Engineer: The target is a bacterial DUF4258 domain-containing protein, with this sequence: MSFYISRHAAEKLQQRRIPEDLLDAVLQNPQQIIDDSDGAKIYQSQVLFPNGKLYLLRAVVYERTQPLIVSMVYKTTQISRYWRSE

The starting minibinder is: DKQVSAFIKAFKAQFSYKIRRIKKADDVKEKEKYKKLLTELFKMVFNNGEFQKLIKKSSSKELAKIKAMRKVVKKKEKKVASELKKDEKKLKKQ

This is the structural model for those sequences.
């Protein structure tokens, strides 16, 4: 499965200091995929960042096209807010 | 403790991913990139203030898990170095 990283998402990766290898790992093998509004999916995993801290890394993915499009990427320490217990 | 378990799971997943990328790499630059990232991952377990904070919050049971994990990580670091050297020899012969 291949992914295209939109210009906006690429800018957010740089601005938010999200290493590309961590994003690629989440896209290739997400711990959870959640339905989002407007037909997008959220690929997310709990990930160790270079500062040694655990974050939830979230990517907004549109699956209607090939390649799939990553439109947004962010990380958060508020894991329980987004993590599904199912 | 859920935080320790999540840390260990994330470490294992990231270790596996980086090893896969090293083994799949077609060129020396890609291989060296992931070797460097793997070294940084090992340093997180041994030389990181956030990990030390987790240790301070941990019960004696959790500390035993962390100590065991550190032992395993040191072993794996040596084994990974040996396996990567073997893989490099295979690539040169193929």
């Amino acid at each position: 499965m291949s992914f295209y990283i939109s210009r906006h998402a690429a800018e957010k990766l740089q601005q938010r200091r999200i290493p590309e290898d961590l994003l690629d790992a989440v896209l290739q093998n997400p711990q959870q995929i959640i339905d989002d509004s407007d037909g997008a999916k959220i690929y997310q995993s709990q990930v160790l960042f270079p500062n040694g801290k655990l974050y939830l890394l979230r990517a907004v993915v549109y699956e209607r096209t090939q390649p799939l499009i990553v439109s947004m990427v962010y990380k958060t320490t508020q894991i329980s807010r987004y993590w599904r217990s199912e | 403790d859920k935080q320790v378990s999540a840390f260990i799971k994330a470490f294992k997943a990231q270790f596996s991913y980086k090893i896969r990328r090293i083994k799949k790499a077609d060129d020396v630059k890609e291989k060296e990139k992931y070797k460097k990232l793997l070294t940084e991952l090992f340093k997180m377990v041994f030389n990181n203030g956030e990990f030390q904070k987790l240790i301070k919050k941990s019960s004696s049971k959790e500390l035993a898990k962390i100590k065991a994990m550190r032992k395993v990580v040191k072993k794996k670091e040596k084994k990974v170095a040996s396996e990567l050297k073997k893989d490099e020899k295979k690539l040169k012969k193929q």

Analyst: Every structure and outcome here is a computational prediction, and none comes from an assay.

Engineer: What does A10E, in the binder's first helix, do to the starting design?

Analyst: Predicted affinity decreases sharply. A10 rests against the target's L48, whereas the glutamate variant has no reliable bound structure. A larger, charged side chain probably fits poorly beside that hydrophobic leucine. The starting design remains the reference, meaning the best design so far.

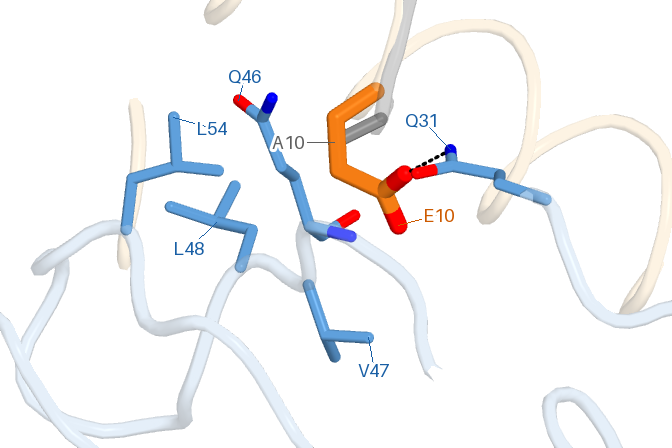
A10E near target residues Q31, Q46, V47, L48 and L54, with the old side chain in gray, the new one in orange and the target's residues in blue. Dashes in these pictures mark polar contacts in a single prediction; the text follows the consensus of the predictions, so the two can differ.

Engineer: What about N48H, in the loop after the binder's second helix?

Analyst: Predicted affinity is about the same. Like the asparagine, histidine hydrogen-bonds to the backbone of the target's N51, and its ring also lies against N51 and G52. Elsewhere, the binder's Y34 loses contact with the target's D21. The added contact brings no net benefit, so the asparagine stays.

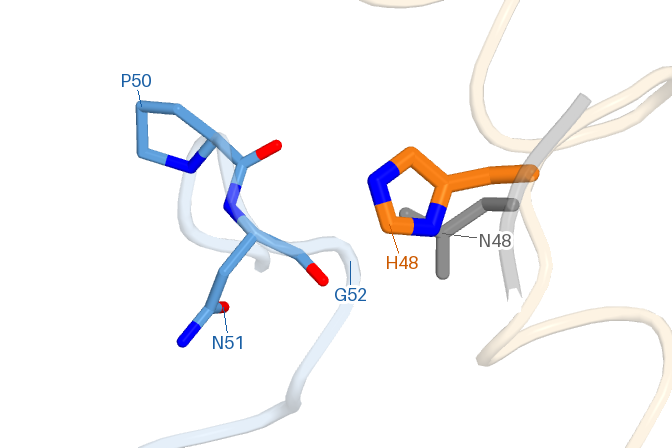
N48H beside the target's P50, N51 and G52.

Engineer: And D1S, at the binder's N-terminus?

Analyst: That is predicted to improve binding. Neither aspartate nor serine makes a lasting contact with the target. Farther along the binder, F11 now meets the target's L48, while Y17 and Y34 stop touching the target's D21. These shifts don't clearly explain the gain. D1S is carried into the reference.

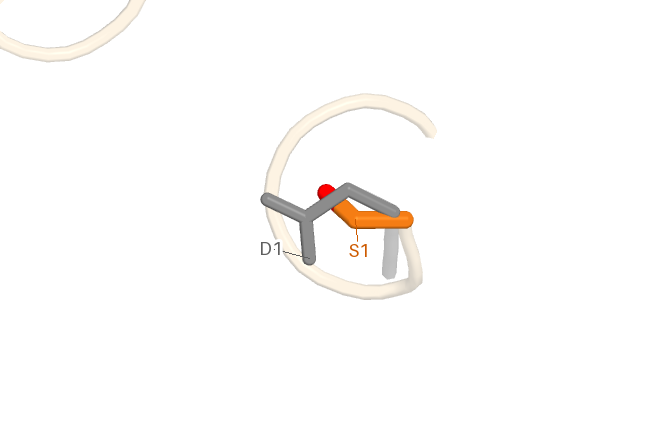
D1S, with no target residue near enough to be drawn.

Engineer: How does Q14V, in the first helix, compare with that reference?

Analyst: The modelled interaction gets much weaker. The binder's Q14 both leans on the target's L48 and hydrogen-bonds to its backbone, and with valine no dependable complex emerges. Valine is shorter and its side chain cannot form hydrogen bonds, which may account for the loss. Q14 is retained.

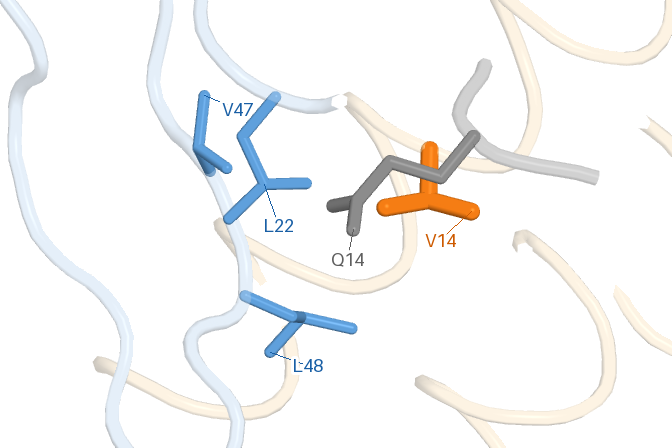
Q14V overlaid on the reference pose, with the target's L22, V47 and L48.

Engineer: What happens with K33R, in the second helix?

Analyst: Predicted affinity hardly changes. The mutation preserves the positive charge, and neither side chain engages the target steadily. The binder's Y17 regains its contact with the target's D21, to no evident advantage, and the reference stays as it is.

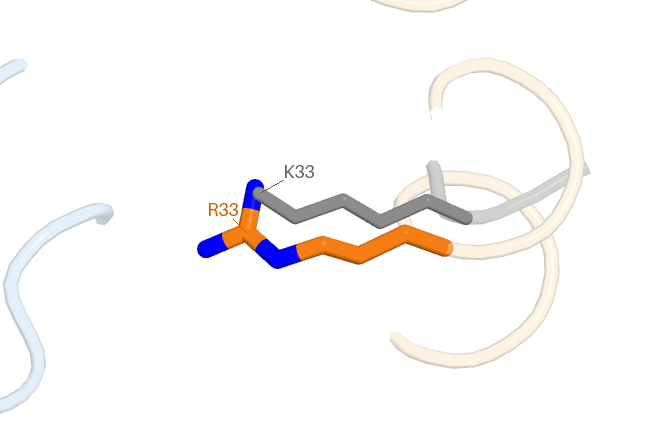
K33R, with no target residue within drawing range.

Engineer: Suppose the binder takes Y17L in the first helix together with N48F in the loop?

Analyst: The pair is expected to reduce affinity. Y17 hydrogen-bonds to the target's D24 and lies against D24 and A25. Leucine still touches both and reaches Q28, but cannot make the hydrogen bond. The binder's N48 only grazes the target's N51 and G52 in this reference, and phenylalanine finds no stable partner. Losing the bond to D24 is a plausible cause, though the two mutations can't be separated. Neither is kept.

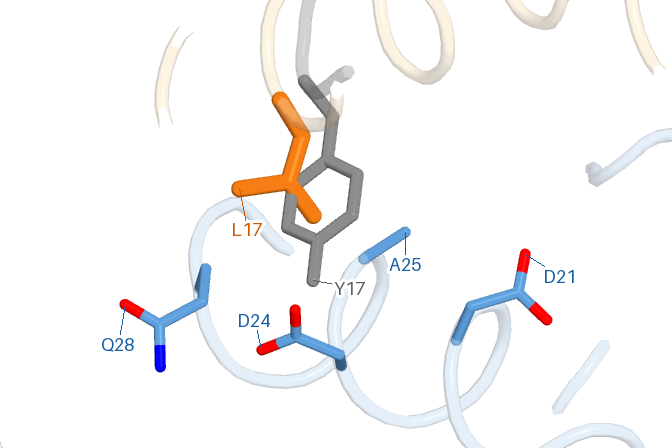
Y17L with the target's D21, D24, A25 and Q28.

Engineer: What does Q14L do?

Analyst: Predicted affinity is far lower, and the variant's placement on the target is uncertain. Leucine is closer to glutamine in size than valine is, but it too lacks the amide that bonds to the backbone of the target's L48. Hydrophobic bulk alone seems a poor substitute, so the mutation is dropped.

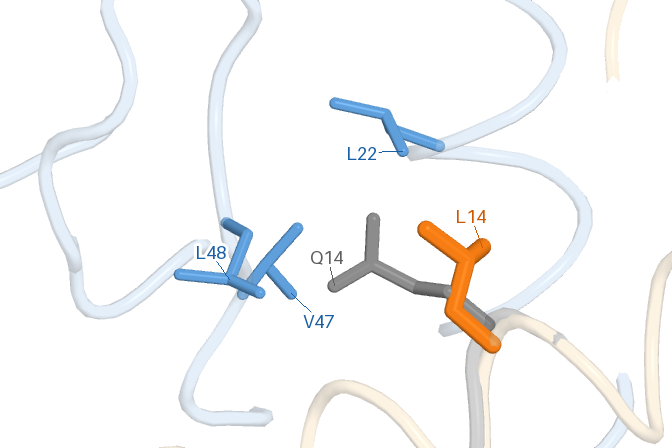
Q14L superimposed on the reference pose, near the target's L22, V47 and L48.

Engineer: And Q14N, which is also an amide?

Analyst: It is predicted to impair binding, though less severely than valine or leucine. Asparagine only brushes the target's L22 and L48, and the backbone hydrogen bond is gone. With one methylene fewer, the amide probably falls short of its partner. The reference keeps glutamine.

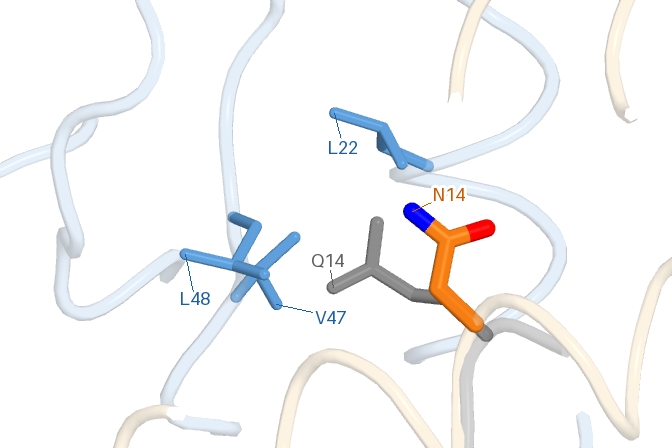
Q14N alongside the target's L22, V47 and L48.

Engineer: How about the longer side chain of Q14R?

Analyst: Predicted affinity decreases steeply, with no trustworthy bound arrangement to replace the glutamine's hold on the target's L48. Arginine can donate hydrogen bonds, but it brings extra length and a charge into a largely hydrophobic spot. Being a donor appears insufficient, and this variant is set aside.

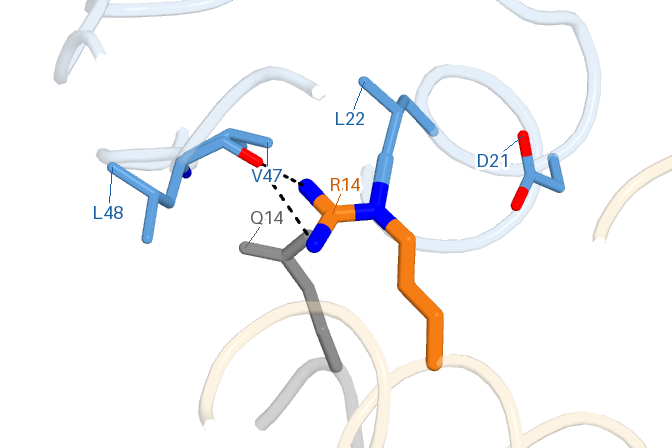
Q14R among the target's D21, L22, V47 and L48.

Engineer: What comes of Y17Q on the binder?

Analyst: The modelled interaction is about as strong as before. Glutamine keeps the tyrosine's hydrogen bond to the target's D24 and its contact with A25, and it adds a hydrogen bond to the backbone of D21. The aromatic ring therefore looks dispensable when a polar group still reaches D24. With no gain, Y17 stays.

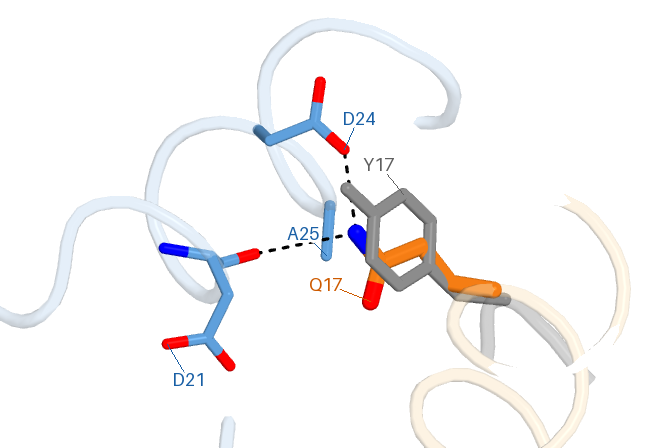
Y17Q facing the target's D21, D24 and A25.

Engineer: What about M44A, in the binder's second helix?

Analyst: This mutation is expected to enhance affinity. Alanine touches the target's P50, as methionine does. Elsewhere, the binder's Q14 gains contact with the target's V47, and the binder's N48 recovers its hydrogen bond to the backbone of the target's N51. The smaller side chain may let the binder settle more snugly against the loop that carries P50. M44A joins D1S in the reference.

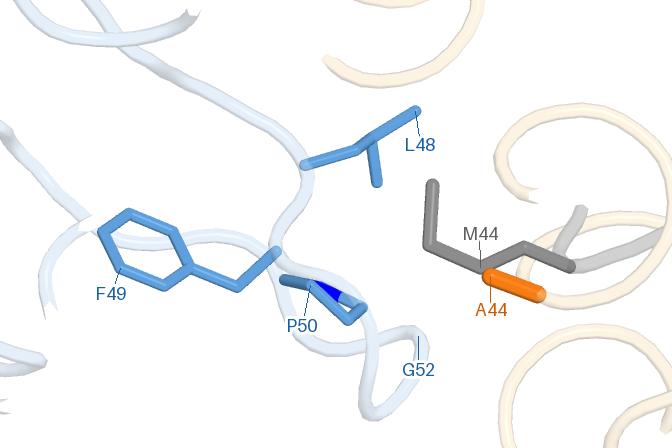
M44A next to the target's L48, F49, P50 and G52.

Engineer: On that background, what does Q14Y do?

Analyst: The modelled interaction gets far weaker. Q14 now nestles against the target's V47 and L48 while bonding to the L48 backbone, but the tyrosine variant has no convincing bound structure. Its rigid ring probably cannot put a donor where the amide sits. Glutamine remains.

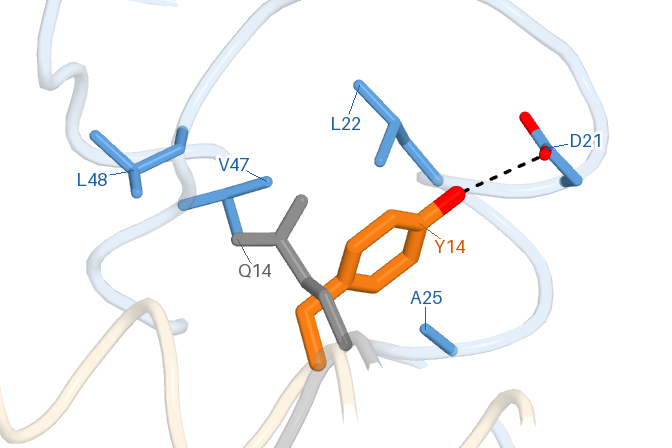
Q14Y with the target's D21, L22, A25, V47 and L48.

Engineer: And Y17R?

Analyst: Predicted affinity is essentially unchanged. Arginine replaces the hydrogen bond to the target's D24 with salt bridges to D21 and D24, and it still lies against A25. A positive charge suits this acidic helix, but exposed salt bridges often add little because water competes for both partners. The reference is unaltered.

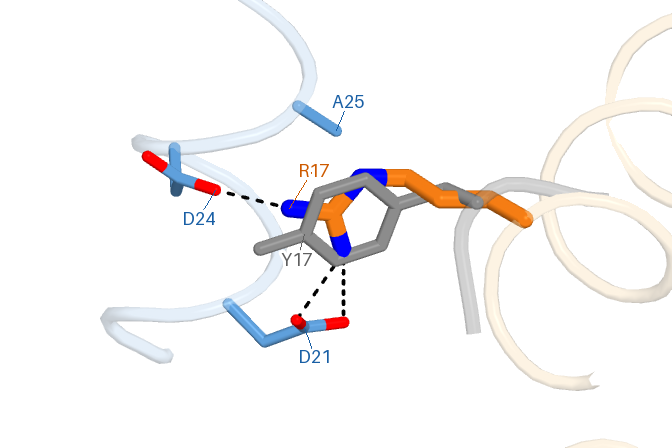
Y17R opposite the target's D21, D24 and A25.

Engineer: How does the binder fare with R21K in the first helix and L37F in the second?

Analyst: Together they are predicted to impair binding. Lysine preserves the arginine's salt bridge to the target's D24. L37 sits against the target's D21, which phenylalanine only skims, and the binder's Q14 loses its contact with the target's V47. The bulkier ring might disturb the fit, but lysine could also be a poorer partner than arginine. Both mutations are discarded.

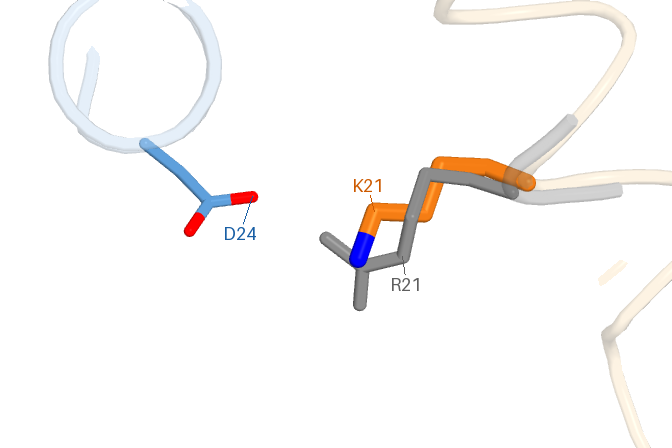
R21K and the target's D24.

Engineer: What about F7Y in the first helix, combined with E50K in the third?

Analyst: Predicted affinity stays roughly level. Tyrosine keeps the phenylalanine's contact with the target's L48 and adds a hydrogen bond to the backbone of G52. The binder's E50 rests on the target's G52 and K53, whereas lysine makes only glancing contact with N51 and K53, perhaps because like charges repel. The binder's L41 also comes against the target's L48. Gains and losses may cancel, or each may be small. Neither mutation is adopted.

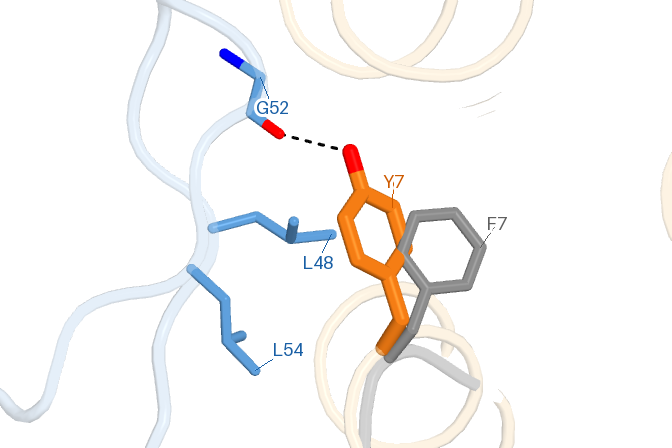
F7Y near the target's L48, G52 and L54.

Engineer: What is the effect of F11E, in the first helix?

Analyst: It is expected to reduce affinity greatly. The binder's F11 lies against the target's L48, and with glutamate the complex is no longer modelled reliably. As with A10E, putting a carboxylate against this hydrophobic patch is probably costly, and here a large nonpolar surface goes as well. F11 stays.

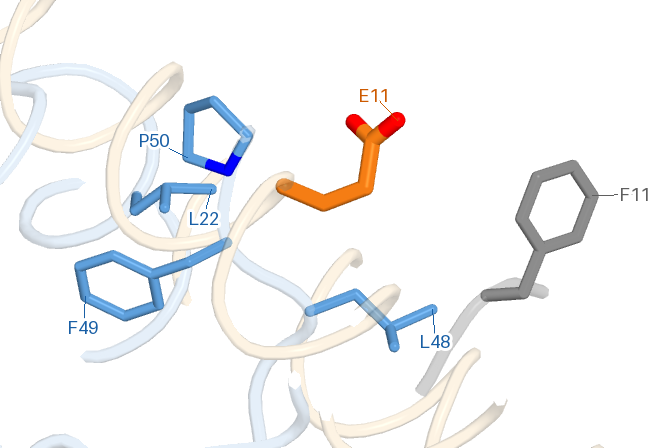
F11E overlaid on the reference pose, with the target's L22, L48, F49 and P50.

Engineer: And Q14M?

Analyst: Predicted affinity is much lower. Methionine touches the target's V47 and A25, but loses both the contact with L48 and the hydrogen bond to its backbone. Its length and flexibility resemble glutamine's, which suggests that the amide itself matters. The reference holds on to Q14.

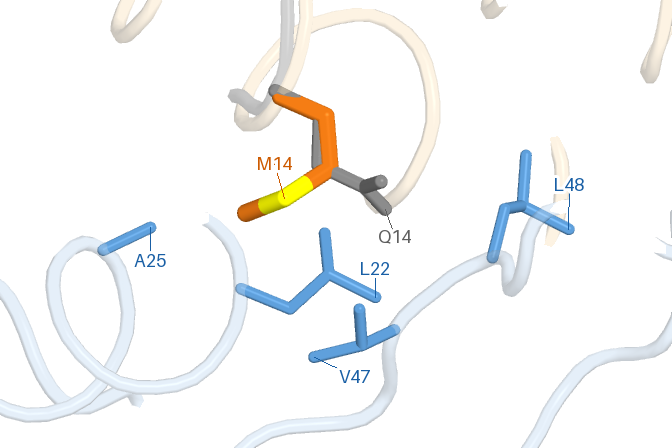
Q14M beside the target's L22, A25, V47 and L48.

Engineer: What happens with F7V and A13R together, both in the first helix?

Analyst: Predicted affinity increases. Valine, though smaller than phenylalanine, still contacts the target's L48. A13 has no steady partner, whereas arginine reaches out to hydrogen-bond with the backbone of the target's N29 and lie along Q31. The binder's L41 gains contact with the target's L48, and its E50 loses touch with the target's G52. Widening the interface through arginine could explain the gain, but neither mutation appears alone, so the credit belongs to the pair. Both enter the reference.

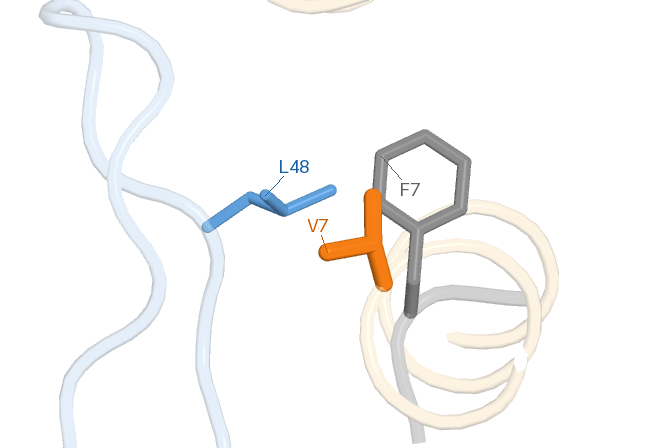
F7V against the target's L48.

Engineer: How about F11L with N48E on the binder?

Analyst: The modelled interaction gets a great deal weaker, and the variant has no well-defined position on the target. In the reference, F11 touches the target's L48, and the binder's N48 hydrogen-bonds to the backbone of the target's N51. Leucine offers less hydrophobic surface, and glutamate trades a neutral amide for a charge that cannot donate a hydrogen bond. Either or both could be responsible, and neither is carried forward.

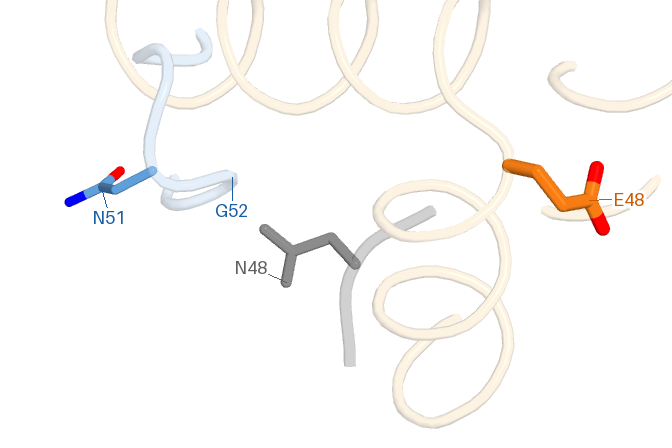
N48E superimposed on the reference pose, near the target's N51 and G52.

Engineer: Which design is best overall?

Analyst: The one carrying D1S, F7V, A13R and M44A. Its predicted affinity is far higher than the starting design's, and its interface is modelled with confidence.

Its sequence is: SKQVSAVIKAFKRQFSYKIRRIKKADDVKEKEKYKKLLTELFKAVFNNGEFQKLIKKSSSKELAKIKAMRKVVKKKEKKVASELKKDEKKLKKQ

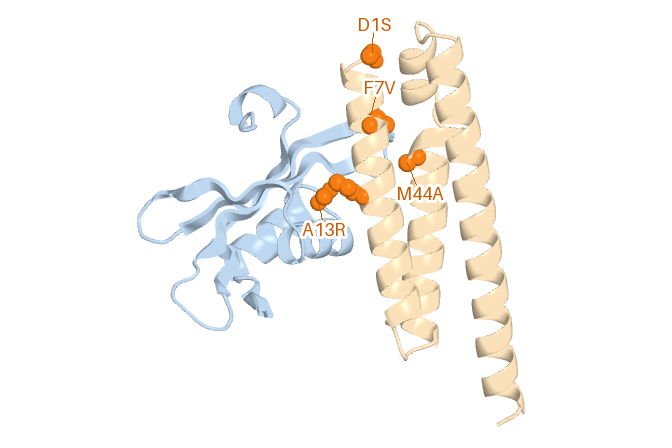
The whole final complex, with the target in pale blue, the binder in pale orange and the side chains that differ from the start as orange spheres.

Engineer: What does this target want from a binder?

Analyst: Above all, the predictions favor a nonpolar cradle for the target's L48, formed by the binder's V7, A10, F11 and L41, with Q14 bonding to that leucine's backbone. Position 14 wants glutamine, since every replacement tried is predicted to impair binding, whether shorter, bulkier, hydrophobic or charged. Position 7 accepts valine or an aromatic ring, at least in the combinations seen, while phenylalanine is the safest choice at 11.

Facing the target's acidic D21 and D24, the predictions favor polar or positive side chains. The binder's K18 and R21 form salt bridges there, with L37 resting against D21, and position 17 does about equally well with tyrosine, glutamine or arginine.

At the edges, they favor a small alanine at binder position 44 against the target's P50, and asparagine or histidine at 48 to bond with the target's N51 backbone. Arginine at 13, reaching the target's N29 and Q31, is favored in combination with V7. Serine at 1 is favored too, without a clear structural reason.

The main things to avoid are glutamate at binder positions 10 or 11 and any replacement of Q14. Stripping the polar groups from 17 and 48 together also looks unfavorable, as do the pairs R21K with L37F and F11L with N48E.